# An antibody Fv against a Bacillus DUF3908 family protein

The Fv covers a patch of helices and loops on a DUF3908 family protein from Bacillus, where hydrophobic side chains lie among glutamates and asparagines. All structures and binding outcomes described here come from computation, not experiment.

Target: MEEFKNYFGMYNIFNETHFYYSKLESLFDEFIKENEIKLVYSKKPFDPENAEHYFFLESGELVVVKIEGEHNTIEFSDSKIVGKKLEYSGVRKASLTITFENGREIEFNSADCNEAHEVRYVELIKNMYKTV

Starting Fv: VH: QVQLVQSGAEVKKPGASVKVSCKASGYTYTGYVIHWVRQAPGQGLEWMGRIVFDDGDTKYAPRLQDRVTMTRDTSTSTVYMELSSLRSEDTAVYYCASNYGLEAYWGQGTTVTVSS VL: DVVMTQSPLSLPVTLGQPASISCKSSQSLQNSYGNNYLNWFQQRPGQSPRRLIYQGEFRSPGVPDRFSGSGSGTDFTLKISRVEAEDVGVYYCLQDYGEPLLFGQGTRLEIK

The two are predicted to dock like this:
């Protein structure tokens, strides 16, 4: 709950957070319980056509939400994490690859947002490595 | 790309009303918010309020809330700001403003002059 | 009621020299997670405002890196490392922590 609100609070511009949260909150209330969220990570969070939100649940499950204008996709996975590889260089570059039991690999990169957020994303990625 | 295009300049007498339009284009969703900001000659920026395009929900600055009304027309993607009981101190440039992603977009401004 | 105070209100600067503008809020603009709801806008003569900085420190896309924002809570600073002729205009801070949105009074930057 706090991680969800903290994470999406920073995308509040002109006090527009209630519409962003309301859309995601509605999807969660309908399909997934919010209070089980361990960690949230977003790719292209400021891109209203290509945003992808990764919700790592306390149960060990992963939910990926893609928002493509008015079209939404929710993907649920209960595949276990079997490997993780963190690479980093300086304060602005990091990459985390998570490998799942079913052979799926997901890469999280400090460039996943934009140039202004690279330092912040390095810290998000390091935290993800420690938490998942 | 997002554009905000406003209606033309207006000259009004005290006690009249003015209605300024702001046509929005380039959004890929309907939950966007249009803010209205005005600037009197030689003065700073004053937030007047905002309207959510999707459901028409409004919030107004307390100083103006009994004189301002914001509406929208979904068929034309246009929002309106109406200010009633005009006074000379309402002479200003009126802007609509909004976000799309990280970009802040502003209309070109509409000059409203209130004079006898 | 939140009050936004800018200083100085007038800022004459020599070309190529740094400039610094202060914005103070009567209430904290920082949430419990450390996010700062403070923006900096530039208004060039005869133009609509343009956002330079959001969330206290992040440059908007296309904003030159000579512009930087810093501070937290109640005290925020906009810096221009080397003032150029195109930087002439009025600079506003804006709180978007909550409604009503509130601007500072503005700082007029001029070339000496």
């Amino acid at each position: 709950m706090e991680e969800f609100k903290n994470y999406f609070g920073m995308y509040n511009i002109f006090n527009e957070t209630h519409f962003y949260y309301s859309k995601l909150e509605s999807l969660f209330d309908e399909f997934i319980k919010e209070n089980e969220i361990k960690l949230v990570y977003s790719k292209k969070p400021f891109d209203p056509e290509n945003a992808e939100h990764y919700f790592f649940l306390e149960s060990g499950e992963l939910v990926v939400v893609k928002i493509e204008g008015e079209h939404n996709t929710i993907e649920f996975s209960d595949s276990k994490i079997v490997g993780k590889k963190l690479e980093y260089s300086g304060v602005r570059k990091a990459s985390l690859t998570i490998t799942f039991e079913n052979g799926r690999e997901i890469e999280f990169n400090s460039a996943d947002c934009n140039e202004a957020h690279e330092v912040r994303y390095v810290e998000l990625i390091k935290n993800m490595y420690k938490t998942v | 790309q997002v554009q905000l295009v406003q209606s033309g300049a207006e000259v009004k007498k005290p006690g009249a009303s003015v209605k300024v339009s702001c046509k929005a284009s380039g959004y890929t969703y309907t939950g966007y918010v249009i803010h209205w900001v005005r600037q009197a000659p030689g003065q700073g920026l004053e937030w007047m309020g905002r309207i959510v395009f999707d459901d028409g929900d409004t919030k107004y600055a307390p100083r103006l809330q009994d004189r301002v009304t914001m509406t929208r027309d979904t068929s034309t993607s246009t929002v309106y700001m109406e200010l009633s009981s005009l006074r000379s101190e309402d002479t200003a440039v009126y802007y609509c403003a909004s976000n799309y992603g990280l970009e802040a977009y502003w209309g070109q401004g509409t000059t409203v002059t209130v004079s006898s | 009621d939140v009050v936004m105070t800018q200083s100085p209100l007038s800022l004459p600067v020599t070309l190529g020299q740094p400039a610094s503008i202060s914005c103070k809020s009567s209430q904290s603009l920082q949430n419990s997670y450390g996010n700062n709801y403070l923006n900096w806008f530039q208004q060039r003569p005869g133009q609509s405002p343009r956002r330079l900085i959001y969330q206290g420190e992040f440059r908007s896309p296309g904003v030159p890196d000579r512009f930087s924002g810093s501070g937290s809570g109640t005290d925020f600073t906009l810096k221009i490392s080397r003032v150029e002729a195109e930087d002439v205009g009025v600079y506003y801070c804006l709180q978007d922590y909550g409604e009503p949105l509130l601007f500072g009074q503005g700082t007029r930057l001029e070339i000496k």

Numbering is sequential along each chain. Binder residues are marked VH or VL; unmarked residues belong to the target.

## CDR-H3 and the Phe14 loop

VH S98P+N99A+Y100S with VL L101I ranks far lower than the starting sequence, the initial parent. In the parent, VH Asn99 hydrogen-bonds to Glu16 and the Ile13 backbone, while VH Tyr100 rests on Pro48 and bonds to Glu49. Smaller side chains probably forfeit these contacts, but the mutant cannot be placed reliably.

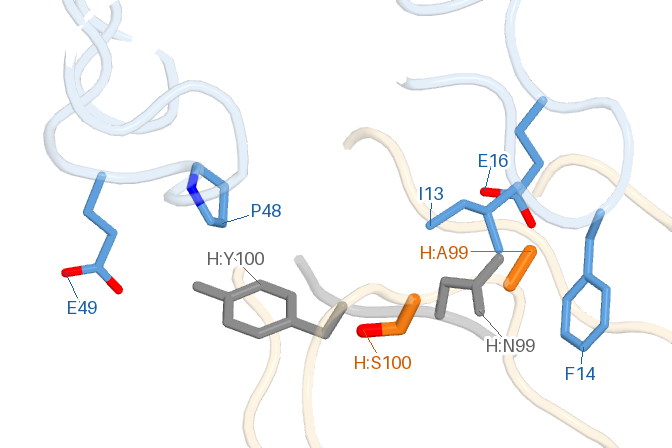
VH N99A+Y100S overlaid on the parent pose near Ile13, Glu16, Pro48 and Glu49, with old side chains gray, new ones orange and target residues blue. In every panel, a dashed line is a polar contact in that particular model; the text counts only contacts that most of the models share.

VH S98A+Y100D with VL Y54R+Q55R is predicted to weaken binding greatly, and its pose is uncertain. The arginines replace hydrogen-bond partners of His117 and the Met10 backbone. VH Asp100 also gives up the ring against Pro48 and may repel Glu49.

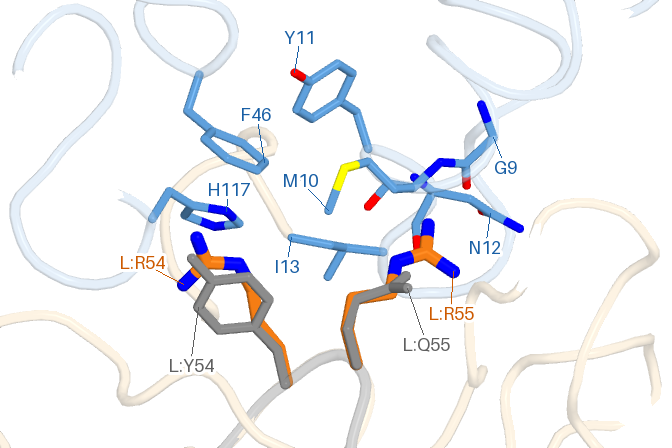
VL Y54R+Q55R overlaid on the parent pose near Met10, Phe46 and His117.

VH D55N+N99D+L102E with VL L101Y leaves the ranking essentially unchanged and is not kept. VH Glu102 retains Phe46 and adds a hydrogen bond to Asn114, and VL Tyr101 adds one to the Phe14 backbone. VH Asp99, however, replaces a bond to Glu16 with a nearby like charge, possibly cancelling those gains.

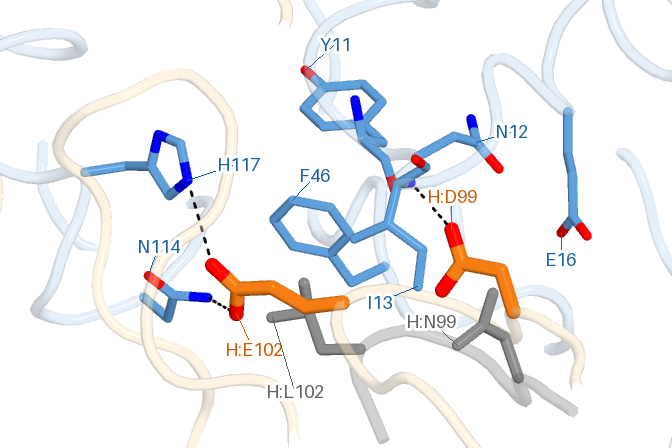
VH N99D+L102E with Ile13, Glu16, Phe46 and Asn114.

VH G31D+D55N+A104L with VL G98N ranks higher and becomes the parent sequence. VH Leu104 reaches Phe14, whereas alanine had no consistent contact. The other new residues make little or no contact, so fuller burial of the aromatic ring is a plausible cause, though no mutant isolates it.

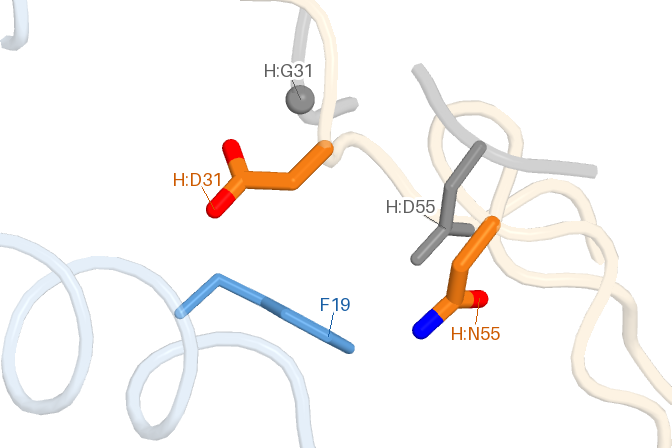
VH G31D+D55N with Phe19.

## CDR-L2 and CDR-L3

VL F58L alone makes the Fv far less likely to bind, by the model. VL Phe58 lies against Met10, Ala116 and His117, bridging two segments of the target. No dependable pose emerges with leucine, suggesting that the site needs a broad, flat ring as well as hydrophobicity.

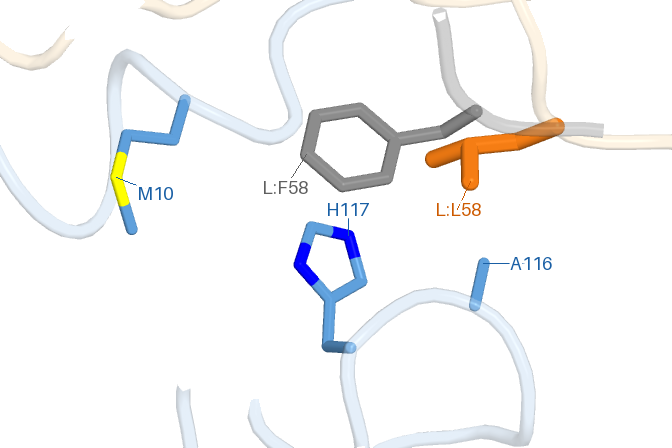
VL F58L with Met10, Ala116 and His117.

VL D96P ranks lower. Proline touches Asn12, Ile13 and Phe14 and gains a backbone hydrogen bond with Asn15. However, the aspartate's bond to the Phe14 backbone disappears, as does that of VL Tyr37 to the Gly9 backbone. These bonds may be worth more than the added contacts.

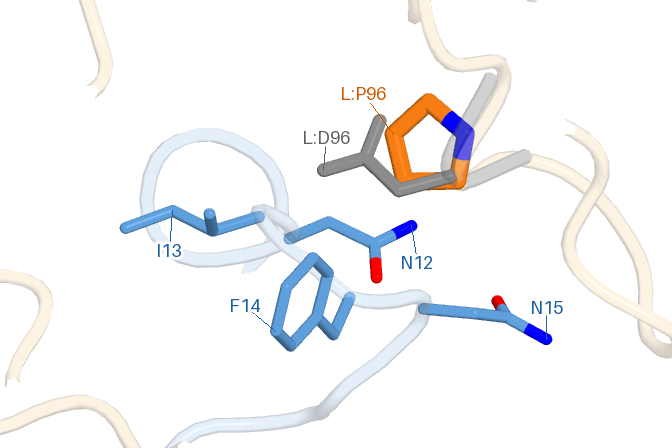
VL D96P with Asn12, Ile13, Phe14 and Asn15.

For VH V33A+Y100N with VL Q55E+D96G, the prediction is much weaker binding. The three shortened residues now only graze the target, giving up contacts with Glu16, Pro48, Glu49 and Phe14. The Fv shifts, and VL Glu55 replaces VL Tyr54 as the hydrogen-bond partner of His117. A new salt bridge from VH Asp31 to Lys23 apparently cannot compensate.

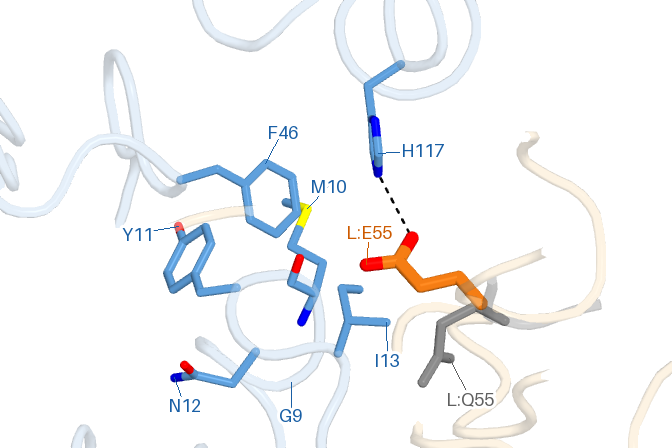
VL Q55E with Met10, Asn12 and His117.

## CDR-H1 and CDR-H3

The reversion VH D31G is predicted to strengthen binding and is carried forward. Aspartate only brushes Phe19, and glycine makes no lasting contact, so the contacts do not explain the gain. The result suggests that VH G31D did not drive the earlier improvement.

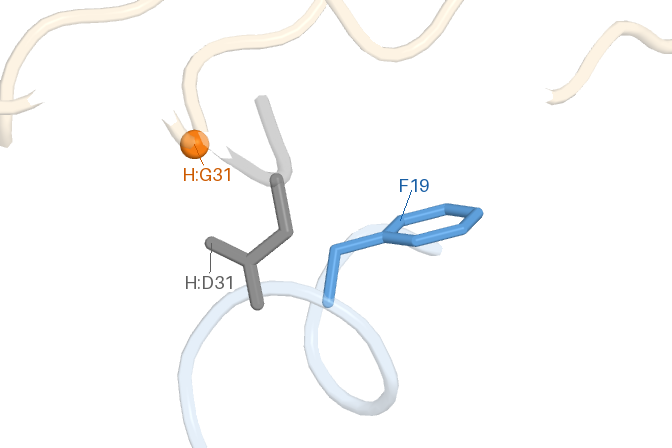
VH D31G with Phe19.

VH N99P+L102E with VL Y33N+D96S ranks below this parent. VH Pro99 cannot donate a hydrogen bond to Glu16, VL Asn33 loses Glu2 and Lys5, and VH Tyr100 loses its bond to Glu49. VL Ser96 exchanges the bond to Phe14 for a backbone bond with Asn15. VH Glu102 again reaches Asn114, but the losses seem to dominate.

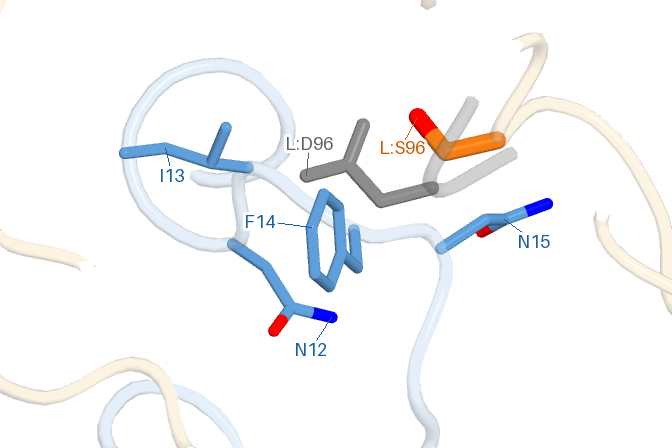
VL D96S with Phe14 and Asn15.

VH Y100R+L102I+L104I with VL F58V ranks far lower, with no reliable placement. Two aromatic rings are removed, and the leucines on Phe46 and Phe14 become beta-branched. Loss of VL Phe58 could suffice, given VL F58L, but the effects cannot be separated.

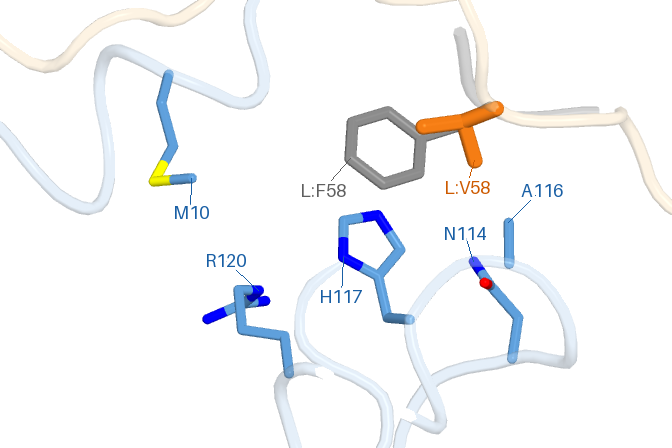
VL F58V with Met10, Ala116 and His117.

VH G31D with VL G56A+S60A+Y97F is more likely to bind, by the model, and becomes the parent sequence. Neither alanine holds a target contact, VL Phe97 skims Asn15 as tyrosine did, and VH Asp31 grazes Phe19 and Lys23. VH Asn99 gains packing against Phe14. Because removing VH Asp31 was favorable earlier, the VL changes may supply the benefit, perhaps by adjusting loop shape.

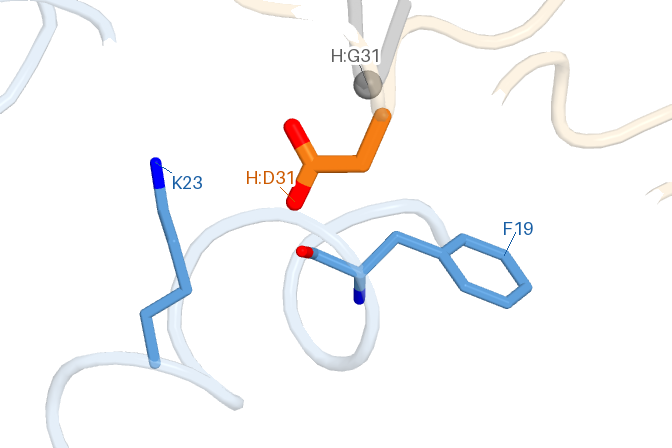
VH G31D with Phe19 and Lys23.

## CDR-L1 and the contacts around Gly9 and Met10

A large drop in rank follows VH L102Y with VL N35S+Y37I+E99W. In the parent, VH Leu102 fits against Ile13 and Phe46, VL Asn35 against Met10, and VL Glu99 against Asn15. The new aromatics may crowd their sites, and VL Ile37 lacks the hydroxyl to bond with the Gly9 backbone. Without a trustworthy pose, both explanations are tentative.

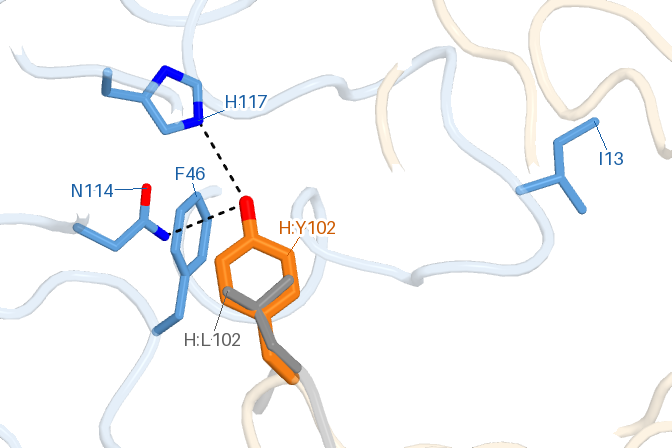
VH L102Y with Ile13, Phe46, Asn114 and His117.

VH V33P with VL Y33E+Y37R+Y54R is predicted to weaken binding sharply, and its placement is unresolved. Three tyrosines give way to charged residues. Among them, framework residue VL Tyr54 covers Ile13, Phe46 and His117 while hydrogen-bonding to Asn114 and His117, a dual role that flexible arginine is unlikely to reproduce.

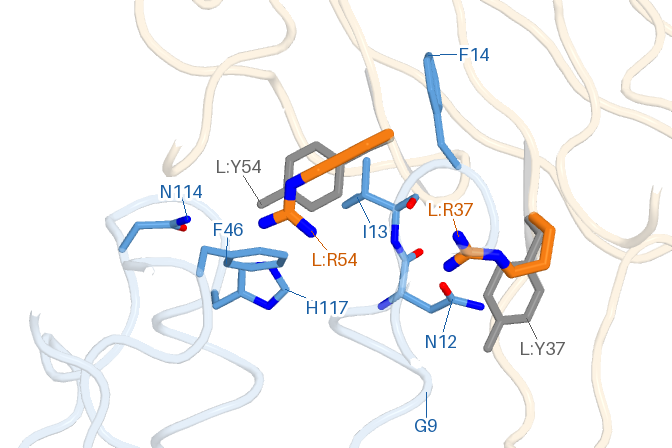
VL Y37R+Y54R overlaid on the parent pose near Gly9, Ile13, Phe46 and His117.

VH Y29I+L104M with VL Y37L+E99N ranks far lower. VH Ile29 contacts Gly69 instead of Pro48, VL Leu37 trades the Gly9 bond for contact with Asn12, and VL Phe58 loses Met10. VH Met104 still meets Phe14, and VL Asn99 and VL Gln55 form new hydrogen bonds, but these appear to be poor substitutes.

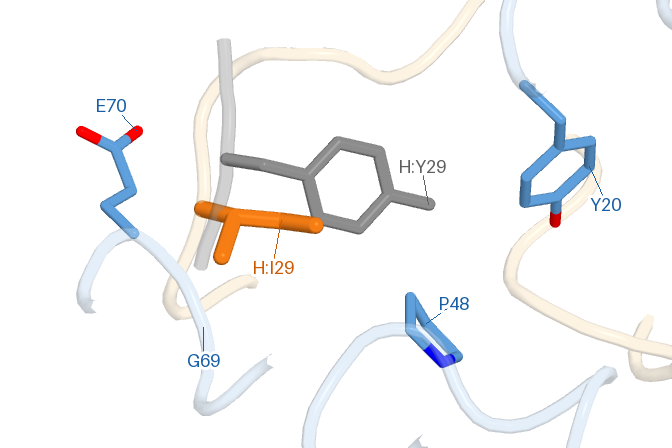
VH Y29I with Tyr20, Pro48, Gly69 and Glu70.

By the model, VH D31V+H35F+V52L with VL Y37T is far less likely to bind. VH Phe35 keeps Phe14 but cannot make histidine's hydrogen bond to Glu16, and VL Thr37 falls short of Gly9. Packing against Glu16, Ile13 and Met10 is also lost elsewhere, suggesting a generally looser fit.

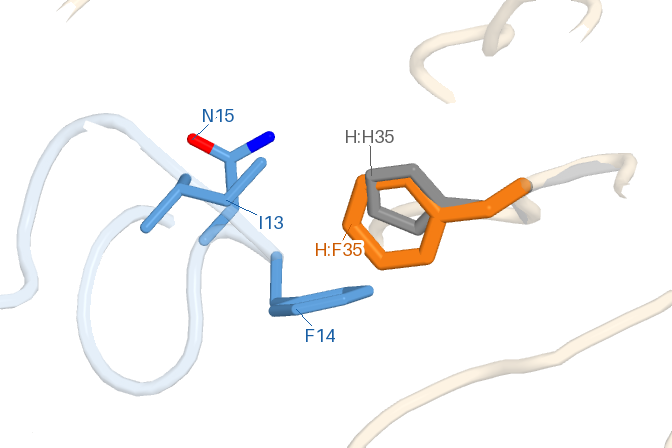
VH H35F with Ile13, Phe14 and Asn15, the parent overlaid on the mutant pose.

VH T30Y+L102N with VL N35F+F58L ranks far below the parent and yields no credible pose. It repeats VL F58L, which is strongly unfavorable alone. A polar residue facing Ile13 and Phe46, and extra bulk beside Met10, may add to the cost.

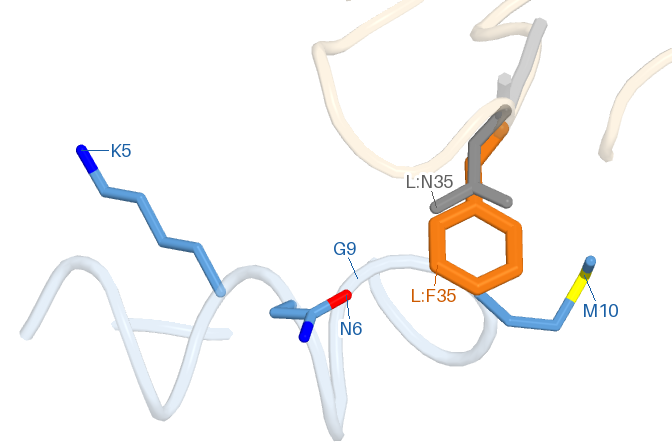
VL N35F overlaid on the parent pose near Asn6, Gly9 and Met10.

## The whole interface

The best design carries VH G31D+D55N+A104L and VL G56A+S60A+Y97F+G98N. It ranks far higher than the start, and its interface is predicted with confidence.

Final Fv: VH: QVQLVQSGAEVKKPGASVKVSCKASGYTYTDYVIHWVRQAPGQGLEWMGRIVFDNGDTKYAPRLQDRVTMTRDTSTSTVYMELSSLRSEDTAVYYCASNYGLELYWGQGTTVTVSS VL: DVVMTQSPLSLPVTLGQPASISCKSSQSLQNSYGNNYLNWFQQRPGQSPRRLIYQAEFRAPGVPDRFSGSGSGTDFTLKISRVEAEDVGVYYCLQDFNEPLLFGQGTRLEIK

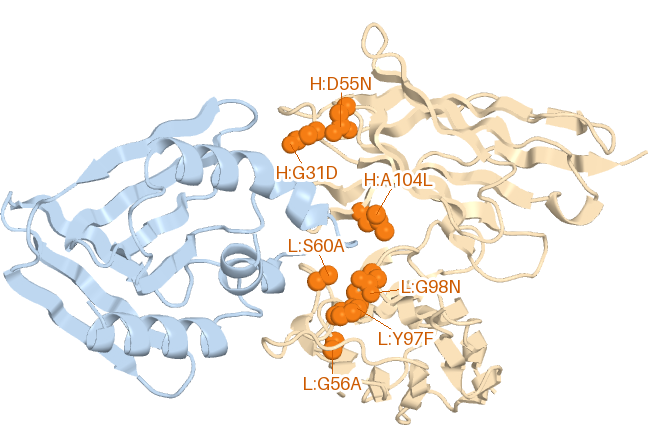
The final complex, with the target pale blue, the binder pale orange and side chains that differ from the start as orange spheres.

The predictions favor a binder that encloses Phe14, here with VH His35, VH Leu104, VL Phe41, VL Leu94 and VL Leu101. They favor aromatics around that core: VL Phe58 across Met10 and His117, VL Tyr54 on Ile13 and Phe46, and VH Tyr100 on Pro48. Glu16 appears best served by hydrogen-bond donors at VH 35 and 99, and the backbone of Gly9 and Phe14 by VL Tyr37 and VL Asp96, respectively.

Of these preferences, only VL Phe58 and VL Asp96 rest on single changes; the others are inferred from combinations. The predictions argue against shrinking the contact aromatics or replacing them with charged residues, and against giving up established hydrogen bonds for extra contacts elsewhere.